Side-chain substitutions in a minibinder against a Cetobacterium kinase

The target is a Mn2+-dependent serine/threonine protein kinase from Cetobacterium.

Target sequence: MEAIVTHPRSSVFYDKTRDLFIKKFTPKLSNKIKYFFKLRKYPGQNFYYISSFLGSLNIKTPIVVTHSNYYVETKNIKGISLEKFIENNPTNKKIIDDFTSLVITLINNNIYCGDLSLDNFMVKDDEIYVLDLEDYRHVKFFKHTKEEFLKRLKGKIPKYIFENIIKKLQTT

Starting binder sequence: SLADELRYLFSNRDARRQYAEHGLPPAIEYLVQLLAEYLDDEEFDDLLDEDFAEALFELGAGDEETVDELKDIVRRQYDRLRQ

Predicted complex (target, then binder):
């Protein structure tokens, strides 16, 4: 098993034998308090919940093989990051329109992520997959989350893509 | 349970008034004690405005005013414990 990314709060490993990505969560104590009192879903449970919910919206996500409170196994998508795909295919309007539609679907269903950039998506066979699902939340009440999401998004994606998203939100 | 105590407070305005003056139900009090011991003020404010508010709505709080009242009750006890 080979370590790919190590952060204080999570680590990603690749299991070559099963061709799986394994994510282990080590949250800080303040987050553990939230999980214990059910104020927030455990990260592995949230990953699975978000994967299932996005699947019901026809949004592609990694196939979850196993999950627990602090652990997720997913099948390898064998794609490239959306950022790299766009750099390599700058005239591909369809991928930009597909990403725009995906983001609008998230907003319309109150699915938000605080740190969303093109690196959080993968392209395989011209289809976009959403990664890092533990960072997403299905928000039912907190109305200011949309405004904060758009503010953060503006700084993290190319301006022409952000403007495309804003235009489409205004016409729906 | 915490969920039962929160639902009781949602549905009973007199209870909310009473606990604002006389402490908190046991499970809520235990939560607030842990928050006061282990979170800094910024982390507490974020939890109260995001996680706690969302949890209250998931449990059936019904409206923003009731959620704000419960946030205030929890904040008062947090502030007392942090003195």

All structures and outcomes here are computed predictions, and none has been confirmed by experiment.

1. What do the substitutions L31F and E50Q do to the starting binder? The variant is predicted to bind more tightly and becomes the incumbent, the design on which further substitutions are made. In binder helix 3, F31 meets target F37 and L39 as leucine did, while Q50 in helix 4 stays against target F142. Binder E43 gains a hydrogen bond to target S30 and binder D46 a salt bridge to target K34, though binder A55 leaves target L39. The aromatic ring may suit its hydrophobic neighbors, but neither substitution is tested alone.

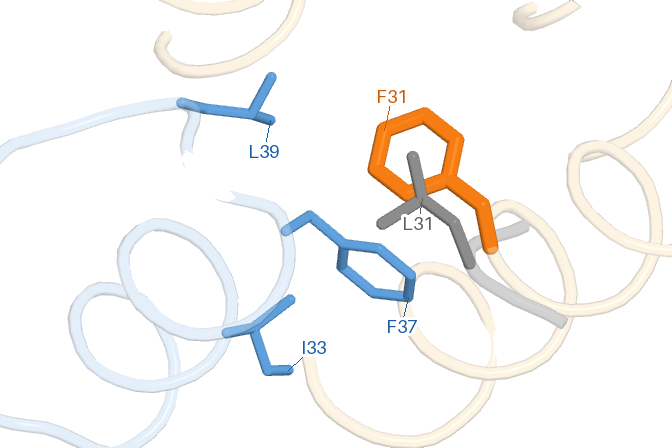
L31F beside target I33, F37 and L39, with the old side chain gray, the new one orange and target residues blue. In every panel, a dashed line is a polar contact in that particular model; the text follows the consensus of the predictions, so the two can differ.

2. How does the incumbent respond to L35F with F57M? Predicted binding is much weaker. In helix 3, binder L35 only grazes target I33, whereas F35 rests against target I33 and F37. In helix 4, M57 retains the contact with target F141. Losses elsewhere, including the salt bridge from binder D46 to target K34, may outweigh the added packing.

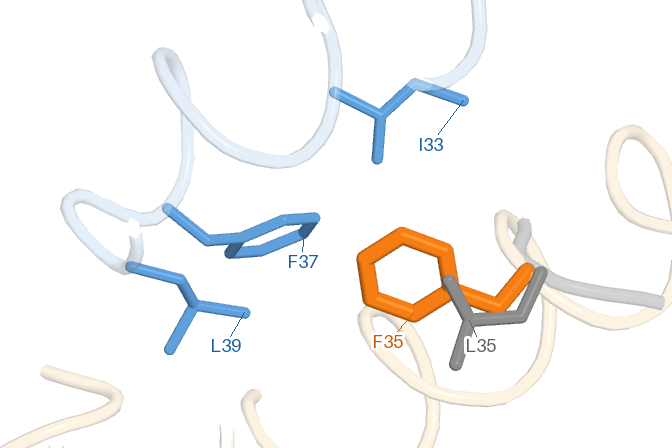
L35F with target I33, F37 and L39.

3. What follows from Q50R and E64Y? The variant is predicted to bind far more weakly. Binder residue 50 trades target F142 for a salt bridge to target E148, but also sits near the like charge of target R152. In helix 5, Y64 meets target H144, giving up glutamate's salt bridge to target K143. The binder also shifts position, so the cost may extend beyond these charge changes.

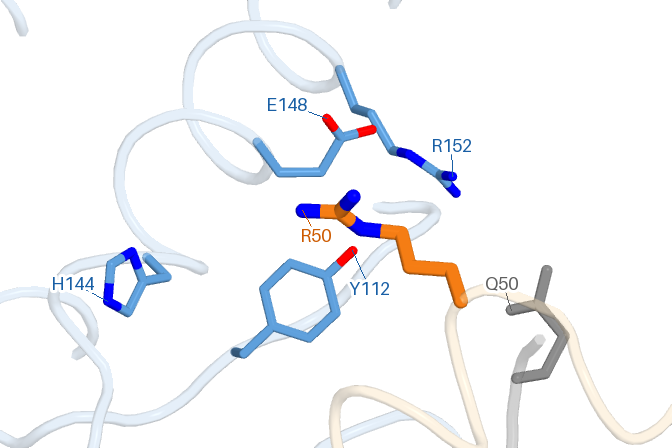
Q50R with target Y112, H144, E148 and R152, the old binder overlaid on the new pose.

4. Where does pairing D49Y with F57M in helix 4 lead? Much weaker binding is expected. In the incumbent, D49 skims target F142 and F57 lies against target F141. The variant cannot be placed reliably on the target, so there are no new contacts to explain the drop.

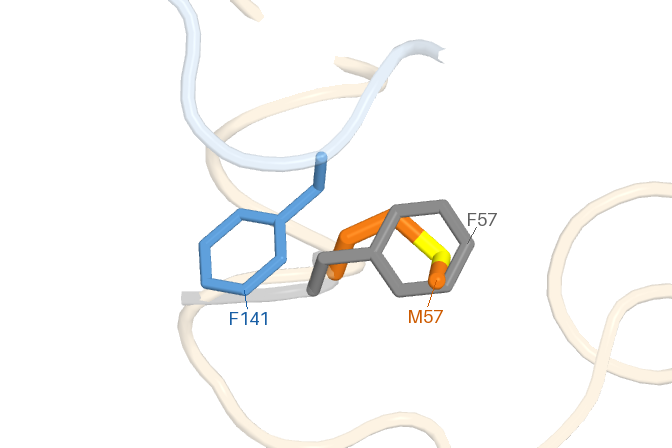
F57M beside target F141, with the variant overlaid on the earlier design's pose.

5. What happens with D51Y and E54N, both in helix 4? The binder is predicted to hold far more weakly, and its position becomes uncertain. Beforehand, binder D51 forms salt bridges with target K34 and R40, and binder E54 hydrogen-bonds to the backbone of target K140, F141 and F142. Removing both carboxylates probably undoes much of this polar network.

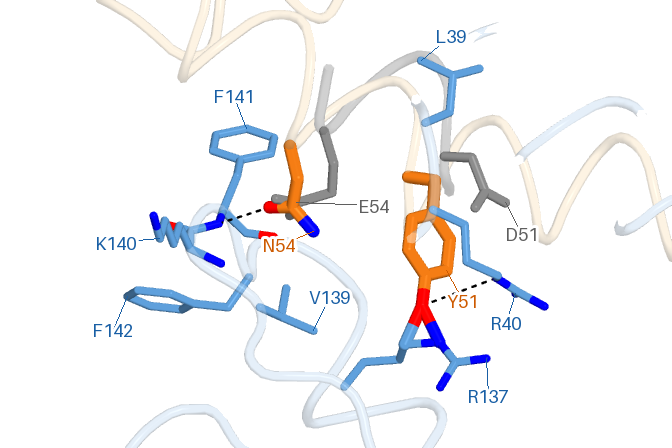
D51Y and E54N with target L39, R40, R137, V139, K140, F141 and F142.

6. How do D46Y and D49W fare on the same helix? They give much weaker predicted binding. Binder Y46 only brushes target K34, R40 and R137, where aspartate had a salt bridge to the lysine. Binder W49 reaches target H144 and binder A53 gains target F142, but binder E54 stops packing against target F141. The added aromatic surface seems a poor exchange for what is lost.

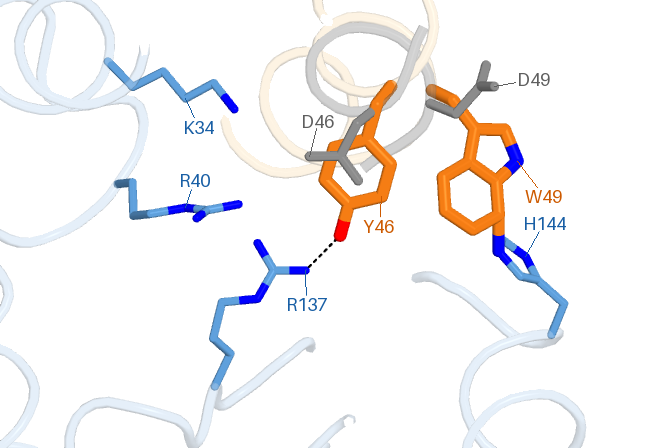
D46Y and D49W with target K34, R40, R137 and H144.

7. Does combining L34S with L47F tighten or weaken predicted binding? It weakens it greatly, leaving no dependable bound structure. In the incumbent, L34 in helix 3 contacts target F37, and L47 in helix 4 contacts target K34 and L39. Serine may offer too little nonpolar surface, or phenylalanine too much bulk.

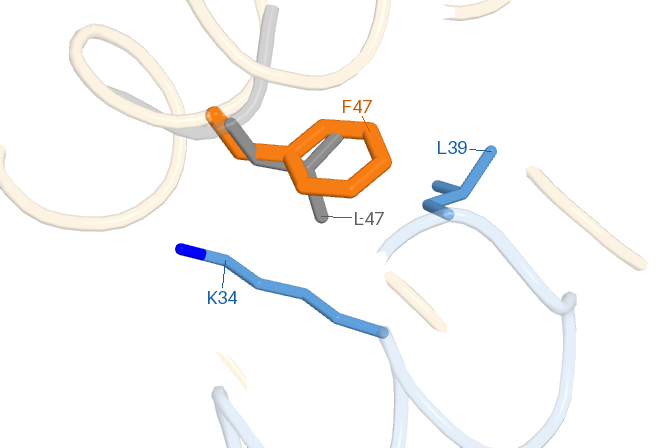
L47F near target K34 and L39, with the variant superimposed on the earlier design's pose.

8. What comes of two tryptophans, F31W and L47W? This variant is predicted to bind much more weakly. The incumbent's F31 and L47 both lean on target L39, so enlarging them together could crowd that spot. This remains a guess, since the variant's placement is unresolved.

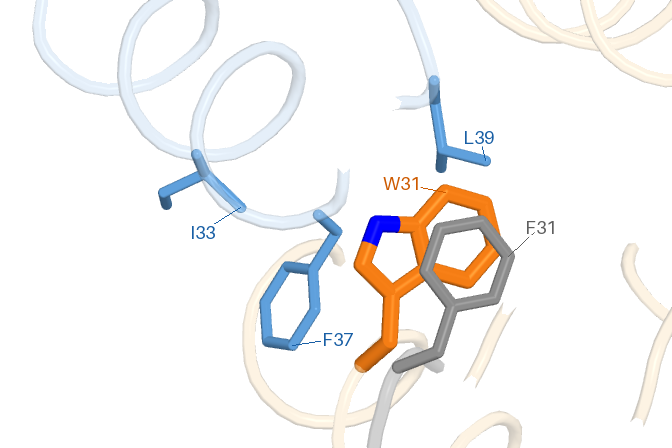
F31W with target I33, F37 and L39.

9. What is the effect of L39P together with F57Q? Modelled binding is far weaker, with no trustworthy arrangement of the two chains. Binder L39, in the loop after helix 3, previously touched target S30, while binder F57 covered target F141. Proline could distort the loop, and glutamine replaces an aromatic face with a polar amide.

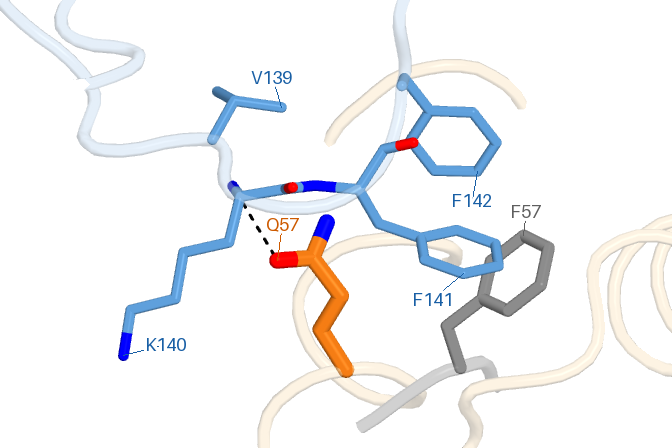
F57Q with target V139, K140, F141 and F142.

10. How does a variant carrying F31H and E43A compare? It is expected to bind much more weakly, and where it sits is unclear. Histidine brings polarity to the binder position facing hydrophobic target F37 and L39. Alanine in helix 4 cannot make glutamate's hydrogen bond to target S30. Either change could contribute.

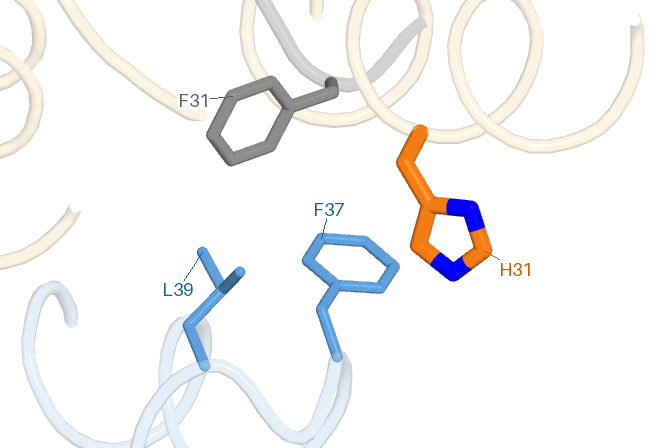
F31H beside target F37 and L39.

11. What do L34T and L47I bring? The variant is predicted to bind far more tightly, and both substitutions join L31F and E50Q in the new incumbent. Binder T34 keeps target F37 and adds target I33, while binder I47 keeps target K34 but releases target L39. Binder L39, D51 and A53 gain contacts with target I33, L39 and F142, respectively. Against that, binder Y38 leaves target I33, binder E43 loses its hydrogen bond and binder D46 its salt bridge. Given the results with serine at 34 and aromatics at 47, compact beta-branched side chains may let the helices settle better, although the credit cannot be divided.

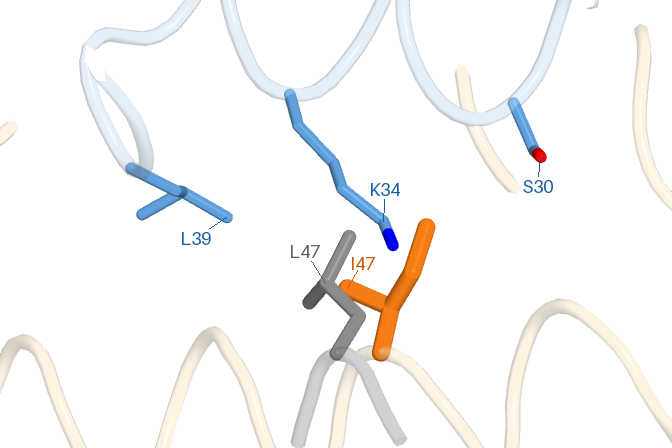
L47I with target S30, K34 and L39.

12. How do Y30M and D51Q affect this incumbent? Much weaker binding is predicted. In helix 3, binder Y30 spans target F36 and F37, but methionine reaches only the latter. Binder Q51 still lies against target K34, L39 and R40, yet loses both of aspartate's salt bridges. This suggests that charge matters at 51, though the lost aromatic contact may share the blame.

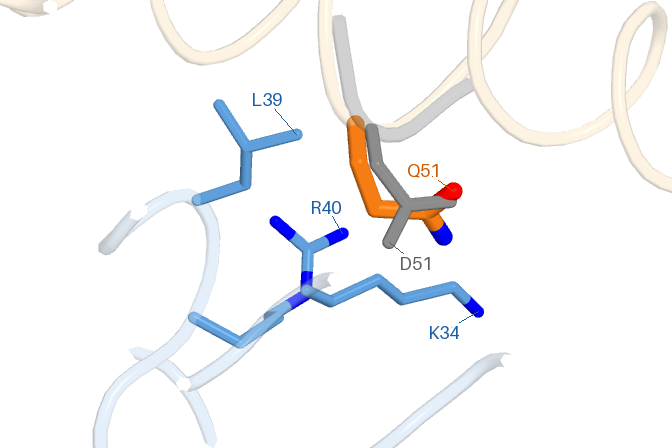
D51Q with target K34, L39 and R40.

13. What results from Q50E and E58P in helix 4? The pair is predicted to bind the target far more weakly. Binder residue 50 is marginal to the interface before and after. In this incumbent, however, E58 makes the hydrogen bonds to the backbone of target K140, F141 and F142 that binder E54 once made, and P58 keeps no stable contact. Binder E54 also loses its hydrogen bond to target T145. Proline is the likelier cause, since it removes the carboxylate and can disrupt a helix.

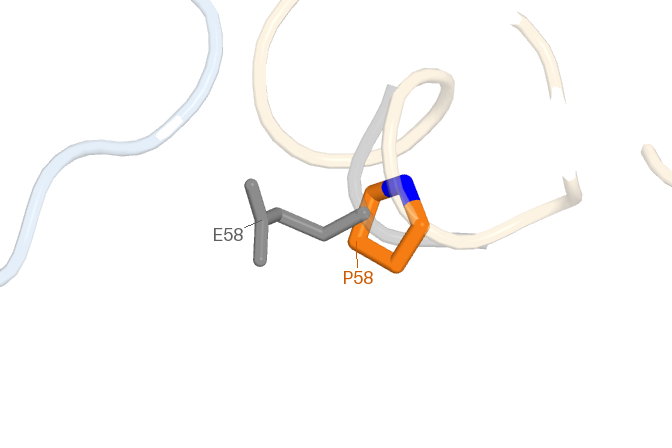
E58P, with the old binder overlaid on the new pose and no target residue near enough to draw.

14. Which way do E43N and Q50F move predicted binding? It becomes much weaker. Binder residue 43 remains at the fringe of target S30, while binder F50 makes firmer contact with target F142 than glutamine did. Binder A53 and E54 both lose that same ring, and the hydrogen bond to target T145 disappears. The new phenylalanine may displace more useful contacts.

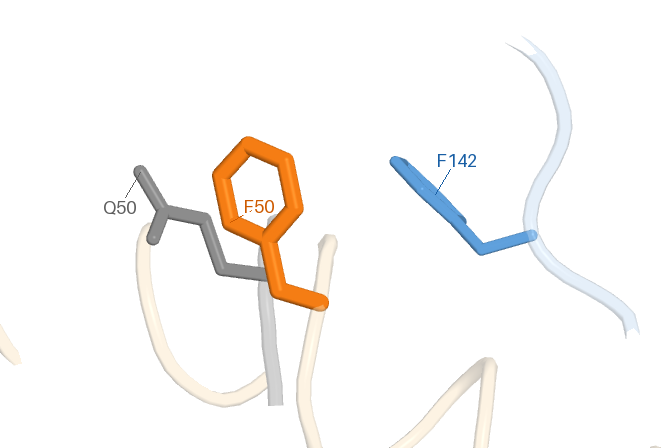
Q50F beside target F142.

15. What if F31W is paired with E58F? The variant is expected to bind far more weakly and has no reliable docked position. Phenylalanine cannot reproduce the hydrogen bonds from binder E58 to the target loop. Tryptophan may also fit poorly against target F37 and L39, as variant 8 suggests without isolating it.

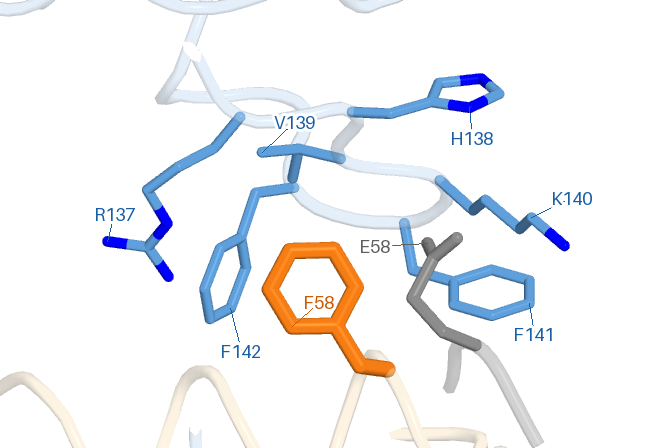
E58F with target R137, H138, V139, K140, F141 and F142.

16. How do two glutamines, T34Q and F57Q, perform? Computed binding is much weaker. Binder Q34 retains target F37 but loses target I33. Binder Q57 still meets target F141 and F142, though an amide is probably a poorer partner for those rings. Hydrogen bonds from binder E54 to target T145 and from binder E58 to the backbone of target F141 also vanish.

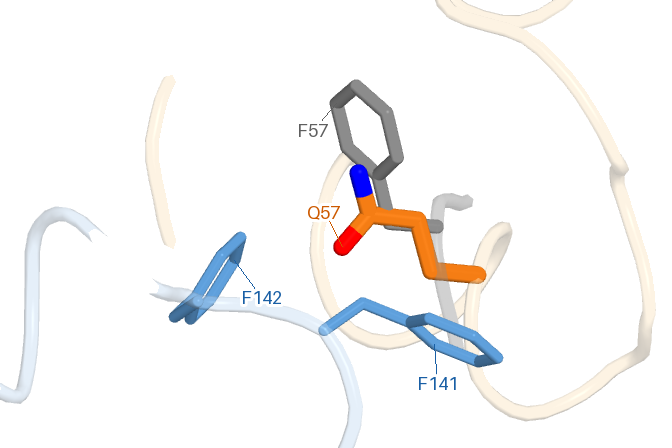
F57Q beside target F141 and F142.

17. What changes with L35I and F57N? The variant is predicted to bind more weakly. Binder residue 35 hardly reaches target I33 in either form, while the short N57 gives up most of phenylalanine's contact with target F141 and F142. That loss plausibly outweighs a new contact between binder L39 and target L29.

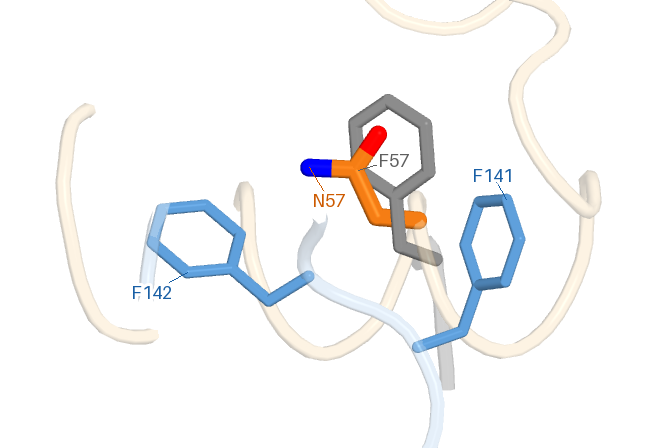
F57N beside target F141 and F142.

The best design overall is variant 11, which carries L31F, L34T, L47I and E50Q and is predicted to bind far more tightly than the starting binder.

Final binder sequence: SLADELRYLFSNRDARRQYAEHGLPPAIEYFVQTLAEYLDDEEFDDILDQDFAEALFELGAGDEETVDELKDIVRRQYDRLRQ

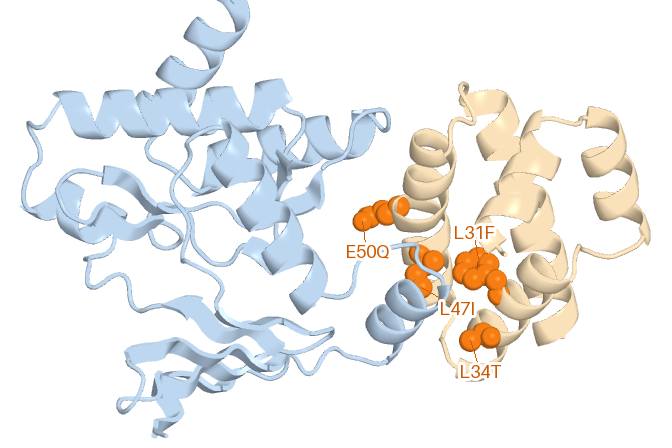
The whole final complex, with the target pale blue, the binder pale orange and side chains that differ from the start as orange spheres.

The predictions favor a binder that covers two hydrophobic patches on the target. Binder Y30, F31 and T34, helped by L2, cover target I33, F36, F37 and L39, while binder A53 and F57 cover target F141 and F142. The preferred combination has tyrosine at 30, phenylalanine at 31 and 57, and compact branched side chains at 34 and 47.

Acidic residues on binder helix 4 supply the polar contacts. D51 pairs with target K34 and R40, E54 pairs with target R40 and R137, and E58 holds the target backbone from K140 to F142.

Because substitutions come in pairs, individual preferences remain inferences. With that caution, the predictions argue against removing these carboxylates, putting proline in helix 4 or the preceding loop, replacing F31 or F57, or adding aromatic bulk at binder positions 35, 46, 47, 49 and 50.